Q: The target is a LuxR family two-component transcriptional regulator from Spirochaetales.

Target sequence: MAKTFYIVDDHELLRIGTISFIEKKSDWICKGNAGTPESELSDLALLSGGNMLPDLVISDLNFSGDDAGFDFIAKLHTLYPELKIIVYSMFFSAGMVQTAIQNGAAGYISKNAPSDELIECMENAFVQKELRENLVKFNSFTDALTQREKQVMALILQNLSNMQIAEKLQIRQRAVENYISSIYEKTGINDKKEFISQFGK

Starting nanobody: EVQLVESGGGLVKPGGSLRLSCAASGFTLSSYVMFWFRQAPGKEREFVSAIGPFGGVNYADSVKGRFTISRDNAKNSLYLQMNSLRAEDTAVYYCVTLGPSPYEFKYYWGQGTLVTVSS

The predicted pose of the binder on its target:
Amino acid sequence: MAKTFYIVDDHELLRIGTISFIEKKSDWICKGNAGTPESELSDLALLSGGNMLPDLVISDLNFSGDDAGFDFIAKLHTLYPELKIIVYSMFFSAGMVQTAIQNGAAGYISKNAPSDELIECMENAFVQKELRENLVKFNSFTDALTQREKQVMALILQNLSNMQIAEKLQIRQRAVENYISSIYEKTGINDKKEFISQFGK
Amino acid sequence: EVQLVESGGGLVKPGGSLRLSCAASGFTLSSYVMFWFRQAPGKEREFVSAIGPFGGVNYADSVKGRFTISRDNAKNSLYLQMNSLRAEDTAVYYCVTLGPSPYEFKYYWGQGTLVTVSS
Repeated sequence: MAKTFYIVDDHELLRIGTISFIEKKSDWICKGNAGTPESELSDLALLSGGNMLPDLVISDLNFSGDDAGFDFIAKLHTLYPELKIIVYSMFFSAGMVQTAIQNGAAGYISKNAPSDELIECMENAFVQKELRENLVKFNSFTDALTQREKQVMALILQNLSNMQIAEKLQIRQRAVENYISSIYEKTGINDKKEFISQFGK
Repeated sequence: EVQLVESGGGLVKPGGSLRLSCAASGFTLSSYVMFWFRQAPGKEREFVSAIGPFGGVNYADSVKGRFTISRDNAKNSLYLQMNSLRAEDTAVYYCVTLGPSPYEFKYYWGQGTLVTVSS
């Protein structure tokens, strides 16, 4: 049975070119496209009402110069939990990938990627839910952390105080505070108890 | 190039023990969530265990208390210690991660190692 997709992106030529490429190079069938999240929501509601919801959405993050795309992904995931969402963005970083996963994305690919990798990303969006759930639970952002930050984070998860961490790593307590601040900035979490709850056992 | 190579599978009697290994290359294993999955003949792949980059672990209910996931950062290797093995543990076991890619989420699967639990 052929899989179906929908694409939302404010760049019309990119949307049309992407649809043409996917349909020429695969068995995927496009069910629609939109230039705005609002138009997509209207289309998906109609398709859902007809039992024709696509299997996957290819979604940009940036509409009208805003960065509200992650909130929109979360909304789609809440409305349609079985809908697979892949992010197709000019921006690619460990933090953005982490945020996308947390908001319900099943894949993330850069618009700078070779075009044939997009189809691979679409296929990979159907990996088992336990993979995604554990990635959310444990956060796969660690490419952004330095080796020293990883050492400090491991000690935070053991519930060591800043003084104990400083002693163990033989560095000043001020340096520990700077590493912790950097870790919290990169993870988006600034509370030690929440941090341990999210990344610990 | 990211590669995952499982080893340590074999034939073992019920109640026995076996230790699986997964050698990782092309990335630093300790920086990623690492998984064990398994696939019994004629069944879908199922989750067995995960270990986070900072030591958090998770287990499927069917293996909790019997299996232990661990890693050795110096050897860049992932392990699964399997104790009190049962016939229903017979499967091909896979090491899995979401590994480094310049452009995408990329799920890397090893080729698998066969575990047979039989009298």

The structures and binding effects discussed here are computed, and only experiments could confirm them.

Numbering each chain sequentially, does changing the binder's Gly52 to Ser gain or lose affinity?

A: It loses a great deal of predicted affinity. Gly52, in CDR2, only grazes the target's Phe138, and with serine the binder has no reliable placement. There may be no room for a side chain, or the loop may need glycine's flexibility. The starting design remains the current lead.

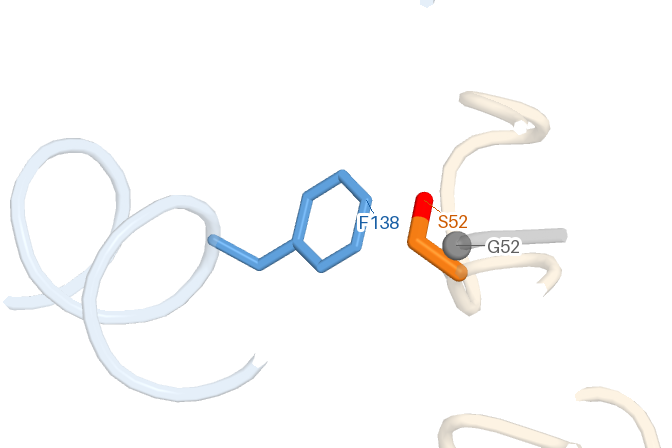
Gly52 to Ser near the target's Phe138, with the old side chain gray, the new one orange and target residues blue. In every panel, a dashed line is a polar contact in that particular model; the text counts only contacts that most of the models share.

Q: Is binding preserved, improved or reduced following Leu98 to Ala?

A: Improved, by prediction. Both side chains at this CDR3 position rest against the target's Leu135, but the smaller one may let the binder settle differently. The pose shifts: binder Phe37 reaches target Val127, Phe54 reaches Phe141, and Arg45 forms a salt bridge with Glu120, while CDR1 gives up hydrogen bonds to target Thr142 and Asp143. This mutant becomes the current lead.

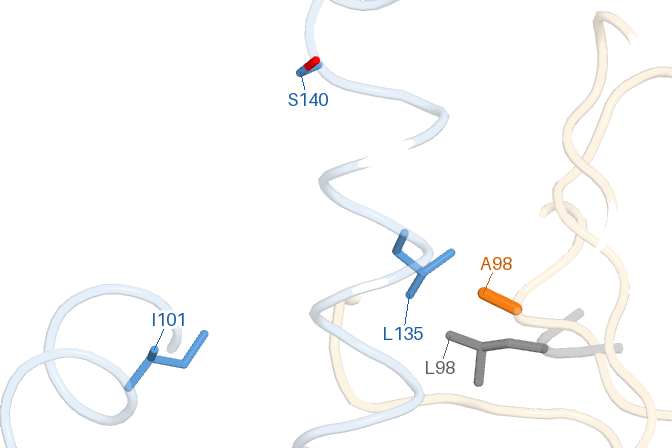
Leu98 to Ala, with target Ile101, Leu135 and Ser140.

Q: Is binding enhanced by Phe105 to Leu?

A: No, predicted binding is diminished. This CDR3 ring lies across the target's Val97, Ile101, Ala106, Gly107, Tyr108 and Gln128. Leucine keeps only Val97, Ile101 and Gly107, so it probably covers too little of the patch in this pose.

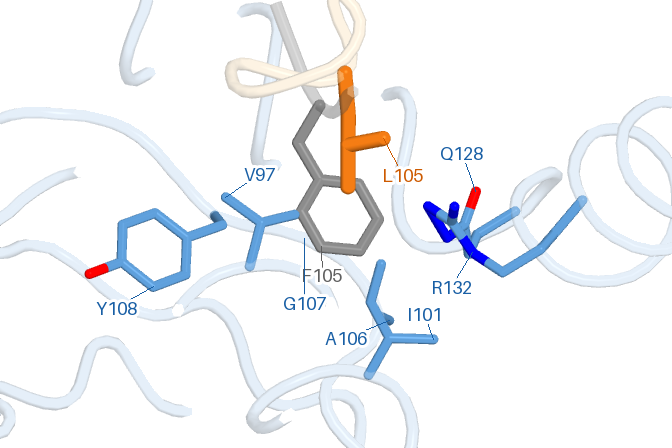
Phe105 to Leu, with target residues including Val97, Ile101 and Tyr108.

Q: Does the Val33 to Asp mutant gain or lose affinity?

A: It is predicted to lose heavily. Val33, in CDR1, sits against Leu135 and Phe138 on a target helix, and aspartate leaves no convincing bound pose. Burying a charge against these nonpolar side chains is probably too costly.

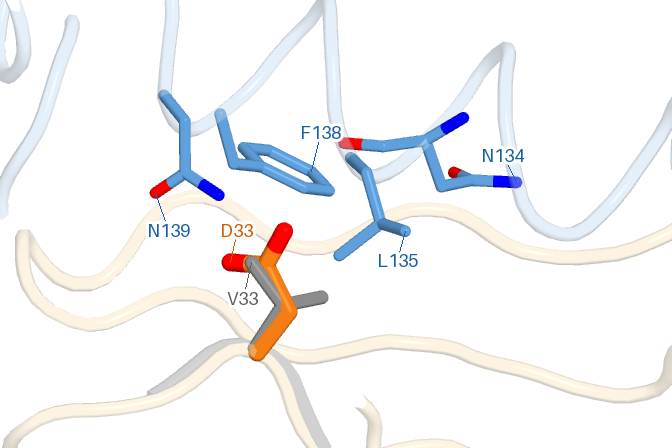
Val33 to Asp, laid onto the earlier pose, with target Leu135 and Phe138.

Q: What happens to binding following Phe105 to Asn?

A: Computed binding is reduced. The ring's broad contact dwindles to a brush with target Val97 and Tyr108, and binder Arg45 loses its salt bridge. A small polar amide seems a poor match for this largely hydrophobic surface.

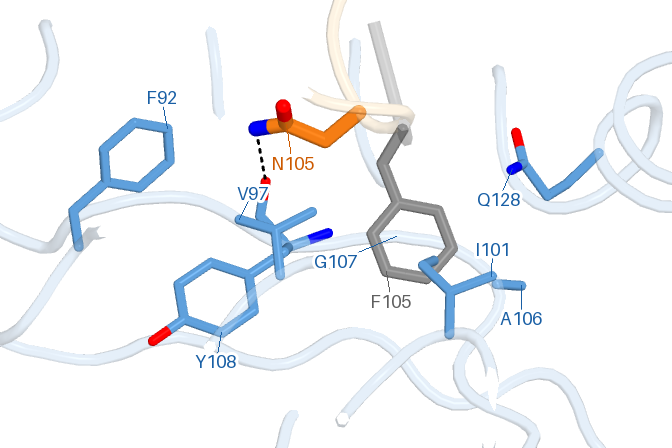
Phe105 to Asn, with target residues including Val97, Ile101 and Tyr108.

Q: Does Pro100 to Leu enhance binding?

A: Yes, predicted binding is enhanced. Proline makes no lasting contact from this CDR3 position, whereas leucine reaches the target's Phe92, Ala94 and Val97, plausibly burying more nonpolar surface. The pose shifts too. Binder Tyr103 gains a backbone hydrogen bond with target Ser110, and binder Arg45 trades its salt bridge for a backbone hydrogen bond to Gln128. The current lead now carries Ala98 and Leu100.

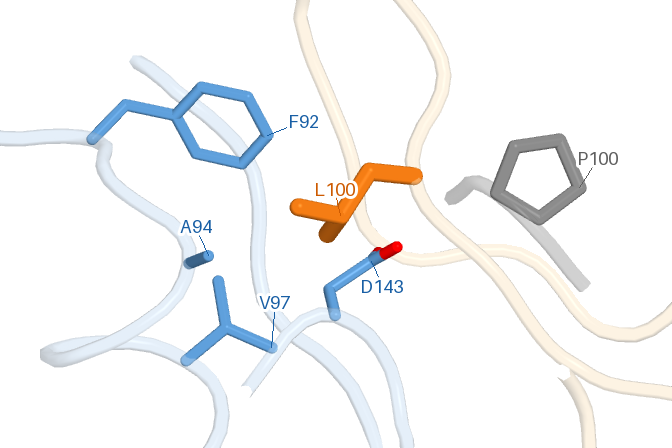
Pro100 to Leu, with the old binder laid onto the new pose beside target Phe92, Ala94 and Val97.

Q: Tell me whether Tyr103 to His gains or loses affinity.

A: Neither; predicted affinity is about the same. Despite a shift in pose, histidine keeps this CDR3 position's backbone bond with target Ser110 and still lies against the loop of Asn112, Ala113 and Pro114. Either ring seems to serve, and the current lead keeps tyrosine.

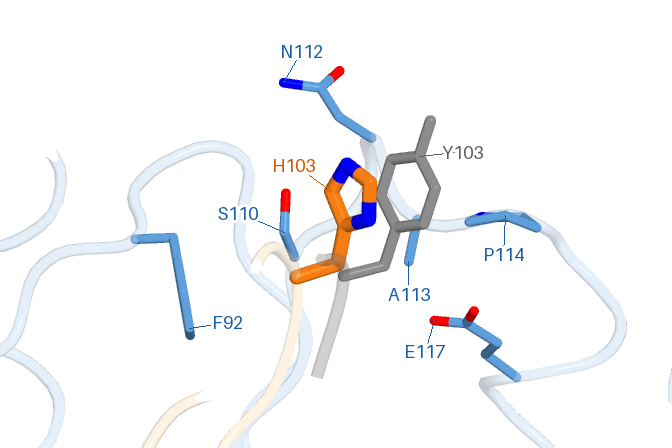
Tyr103 to His, with target Ser110, Asn112, Ala113 and Pro114.

Q: Is binding preserved, improved or reduced following Tyr107 to Glu?

A: Greatly reduced, in the prediction. Tyr107, in CDR3, hydrogen bonds to the backbone of target Ala106 and nestles against Val127 and Leu131. Glutamate retains only Leu131, and the pose moves. A carboxylate can neither donate that bond nor supply a ring's surface, which may explain the loss.

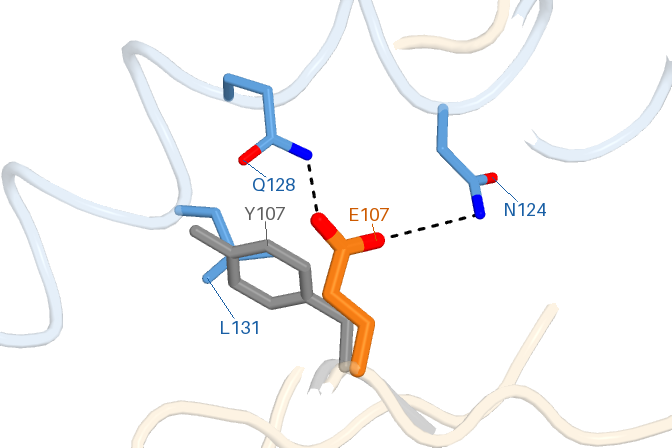
Tyr107 to Glu, with the old binder laid onto the new pose beside target Asn124, Gln128 and Leu131.

Q: Is binding enhanced by Leu100 to Gly?

A: No, modelled binding is sharply diminished. Leucine covers target Phe92, Ala94 and Val97, while glycine scarcely reaches Phe92. This suggests that leucine's benefit comes from its side chain, beyond simply removing proline.

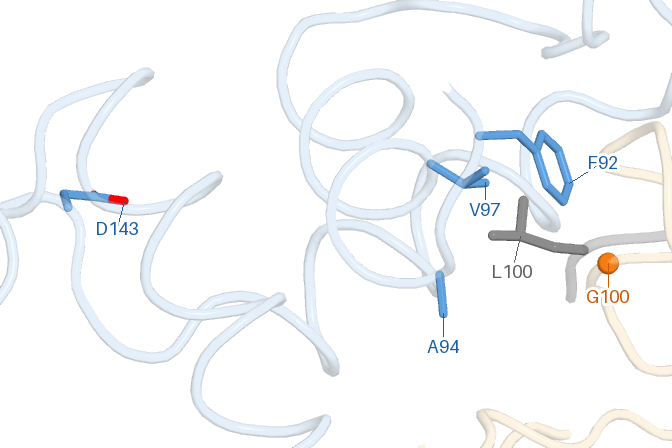
Leu100 to Gly, with target Phe92, Ala94 and Val97.

Q: Does Pro53 to Phe gain or lose affinity?

A: It loses much of its predicted affinity. Pro53, in CDR2, rests on the target's Phe141, but the larger phenylalanine only skims Phe138. Binder Tyr107 also loses its bond to target Ala106. Proline may hold the loop in a shape that extra hydrophobic bulk cannot replace.

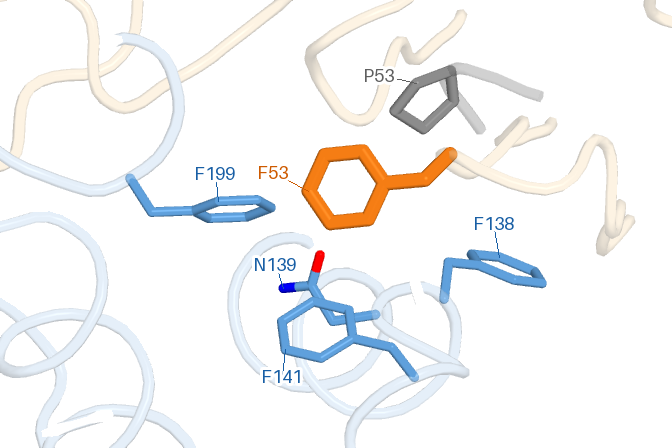
Pro53 to Phe, with target residues including Phe138 and Phe141.

Q: How does binding fare following Ser101 to Asn?

A: It is predicted to be greatly reduced. Ser101, in CDR3, only brushes target Phe92, and asparagine has no stable contact, so local contacts don't explain the size of the loss. The pose does shift, taking binder Phe54 off target Thr187 and Phe199 and breaking binder Arg45's bond to Gln128.

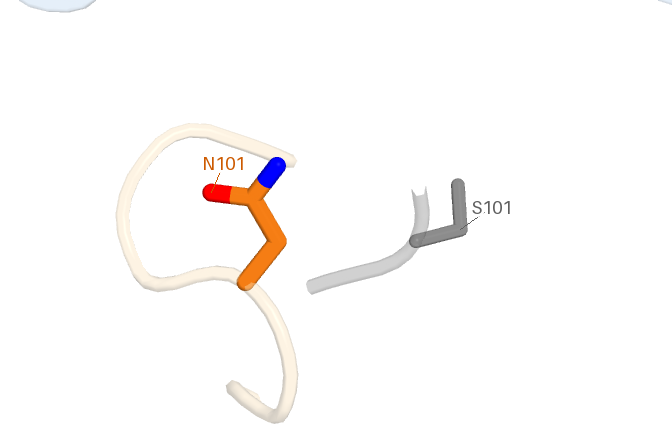
Ser101 to Asn, with the old binder laid onto the new pose and no target residue near enough to draw.

Q: Does Tyr107 to Ala enhance binding?

A: No, expected binding is far weaker, with no dependable pose. A methyl group presumably cannot replace tyrosine's hydrogen bond to target Ala106 or fill the space beside Val127 and Leu131.

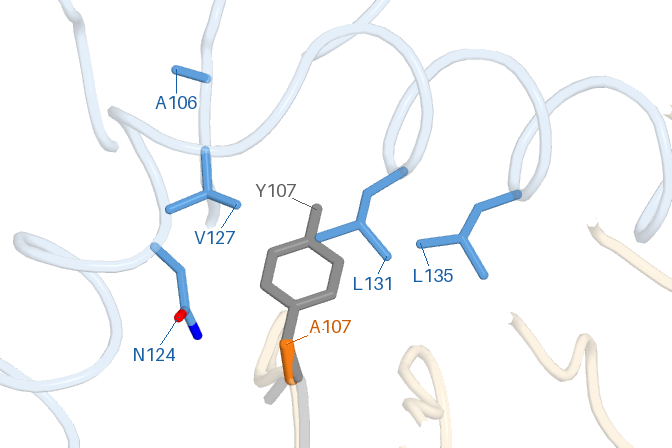
Tyr107 to Ala, with target residues including Ala106, Val127 and Leu131.

Q: Tell me whether Gly52 to Phe gains or loses affinity.

A: Predicted affinity falls steeply. Glycine's light touch on target Phe138 gives way to no credible pose. A small polar side chain and a large nonpolar one both fare badly here, consistent with tight space or a backbone shape that needs glycine.

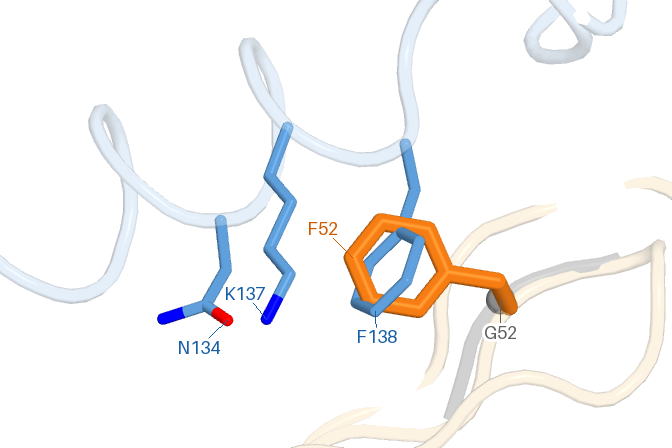
Gly52 to Phe, laid onto the earlier pose, with target Asn134, Lys137 and Phe138.

Q: Is binding preserved, improved or reduced following Phe54 to Tyr?

A: Preserved, as computed. This CDR2 ring moves from target Phe141, Thr187 and Phe199 to Lys150 and Met153, and binder Lys106 gains a salt bridge with target Glu120. The exchange appears roughly even, and the current lead keeps phenylalanine.

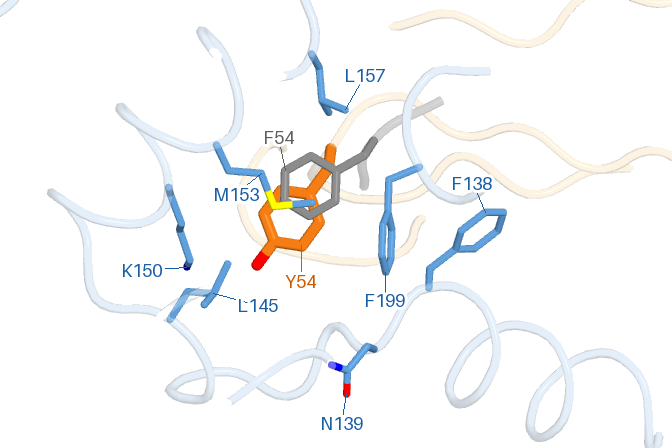
Phe54 to Tyr, with target residues including Lys150, Met153 and Phe199.

Q: Is binding enhanced in the Tyr107 to Asn mutant?

A: No, predicted binding is greatly diminished. Asparagine loses the bond to target Ala106 and makes only glancing contact with Glu120, Asn124, Gln128 and Leu131. The pose shifts, and binder Leu100 comes off target Phe92. A polar group without the ring's reach seems insufficient.

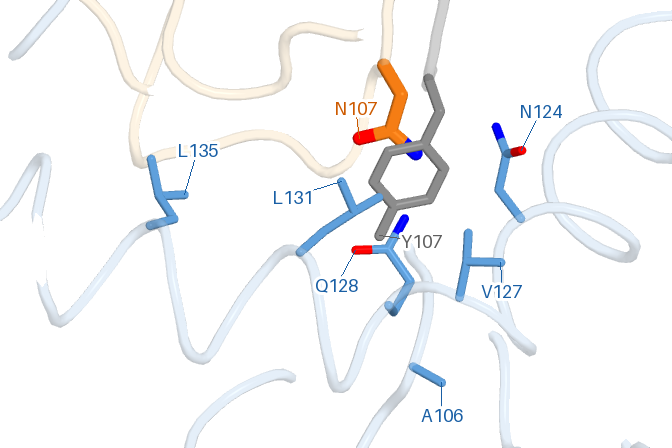
Tyr107 to Asn, with target residues including Ala106, Asn124 and Leu131.

Q: With Leu100 in place, does Phe105 to Leu gain or lose affinity?

A: It gains predicted affinity. In the current lead, Phe105 touches target Val97, Ile101 and Leu135 and pairs its backbone with Tyr108. Leucine keeps Val97 and that pairing, and both it and binder Leu100 now reach target Phe141. Binder Glu104 also no longer sits near the like-charged target Glu120. The same edit is unfavorable alongside Pro100, so the pose that comes with Leu100 probably changes what fits here. Leu105 joins the current lead.

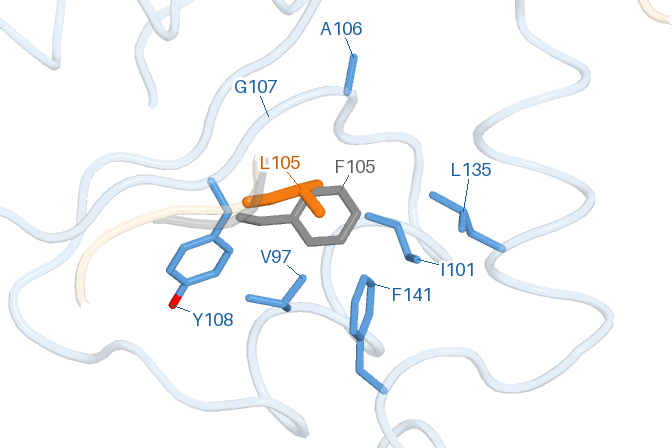
Phe105 to Leu, with target residues including Val97, Tyr108 and Phe141.

Q: What becomes of binding following Tyr107 to Thr?

A: Modelled binding is severely reduced. Threonine hydrogen bonds to target Asn124 in a different pose, giving up tyrosine's contacts with Ala106, Val127 and Leu131. The new bond apparently cannot make up for them.

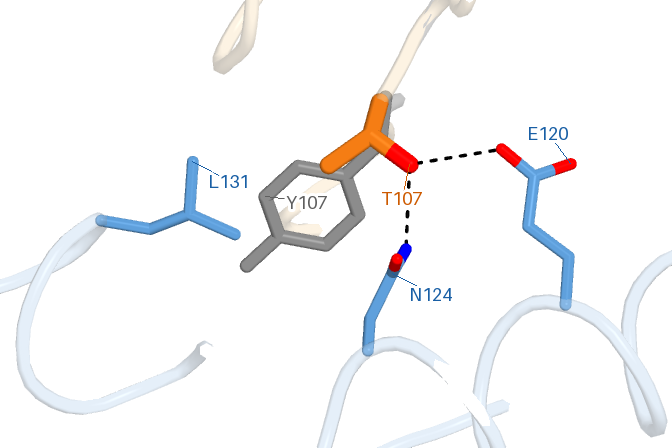
Tyr107 to Thr, with the old binder laid onto the new pose beside target Glu120, Asn124 and Leu131.

Q: Does Tyr103 to His enhance binding alongside Leu105?

A: No, predicted binding is essentially unaltered. Histidine loses target Pro114 but keeps the backbone bond with Ser110 and the packing against Ser110, Asn112 and Ala113. That bond needs no particular side chain, which may explain the tolerance. Tyrosine stays.

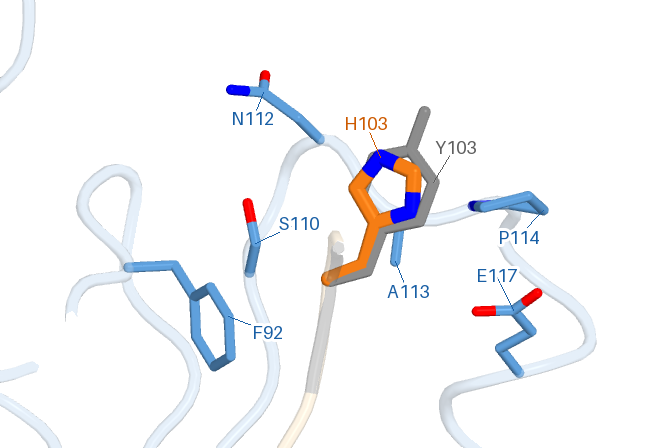
Tyr103 to His, with target Ser110, Asn112, Ala113 and Pro114.

Q: Which design is best overall?

A: The one combining Leu98 to Ala, Pro100 to Leu and Phe105 to Leu. It is predicted to bind far better than the start, and its interface is modelled with confidence.

Its sequence: EVQLVESGGGLVKPGGSLRLSCAASGFTLSSYVMFWFRQAPGKEREFVSAIGPFGGVNYADSVKGRFTISRDNAKNSLYLQMNSLRAEDTAVYYCVTAGLSPYELKYYWGQGTLVTVSS

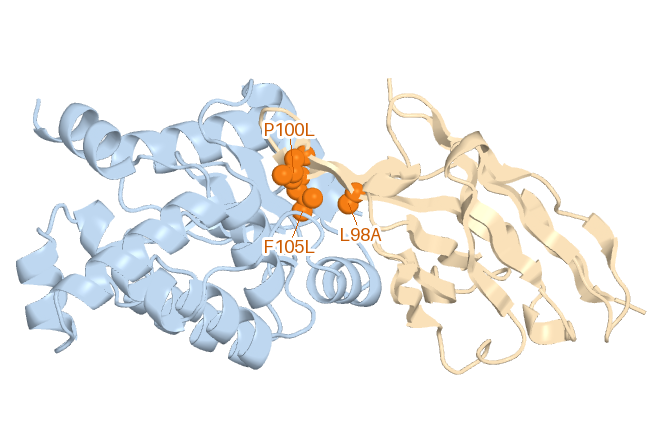
The whole complex, with the target pale blue, the binder pale orange and the edited Ala98, Leu100 and Leu105 side chains as orange spheres.

Q: What does this target want from a binder?

A: The predictions favor a CDR3 that combines hydrophobic packing with backbone pairing. Leucines at binder positions 100 and 105 together cover target Phe92, Ala94, Val97 and Phe141, while a small alanine at 98 sits against Leu135. The backbones of 103 and 105 bond to Ser110 and Tyr108 on a target strand. Binder Tyr107 appears to be an anchor, since Glu, Ala, Asn and Thr all do far worse.

Outside CDR3, the predictions favor nonpolar Val33 against target Phe138, with Gly52 and Pro53 left in place. Binder Phe35, Phe37 and Phe47 line the target surface around Leu131 and Asn134, though no mutant tests them. There is some freedom at 103, which accepts Tyr or His, and at 54, which accepts Phe or Tyr.

They disfavor aspartate at 33, a side chain at 52, glycine at 100, asparagine at 101 or 105, and loss of the ring at 107. At 105 they favor a hydrophobic side chain, whose best size depends on the rest of the loop.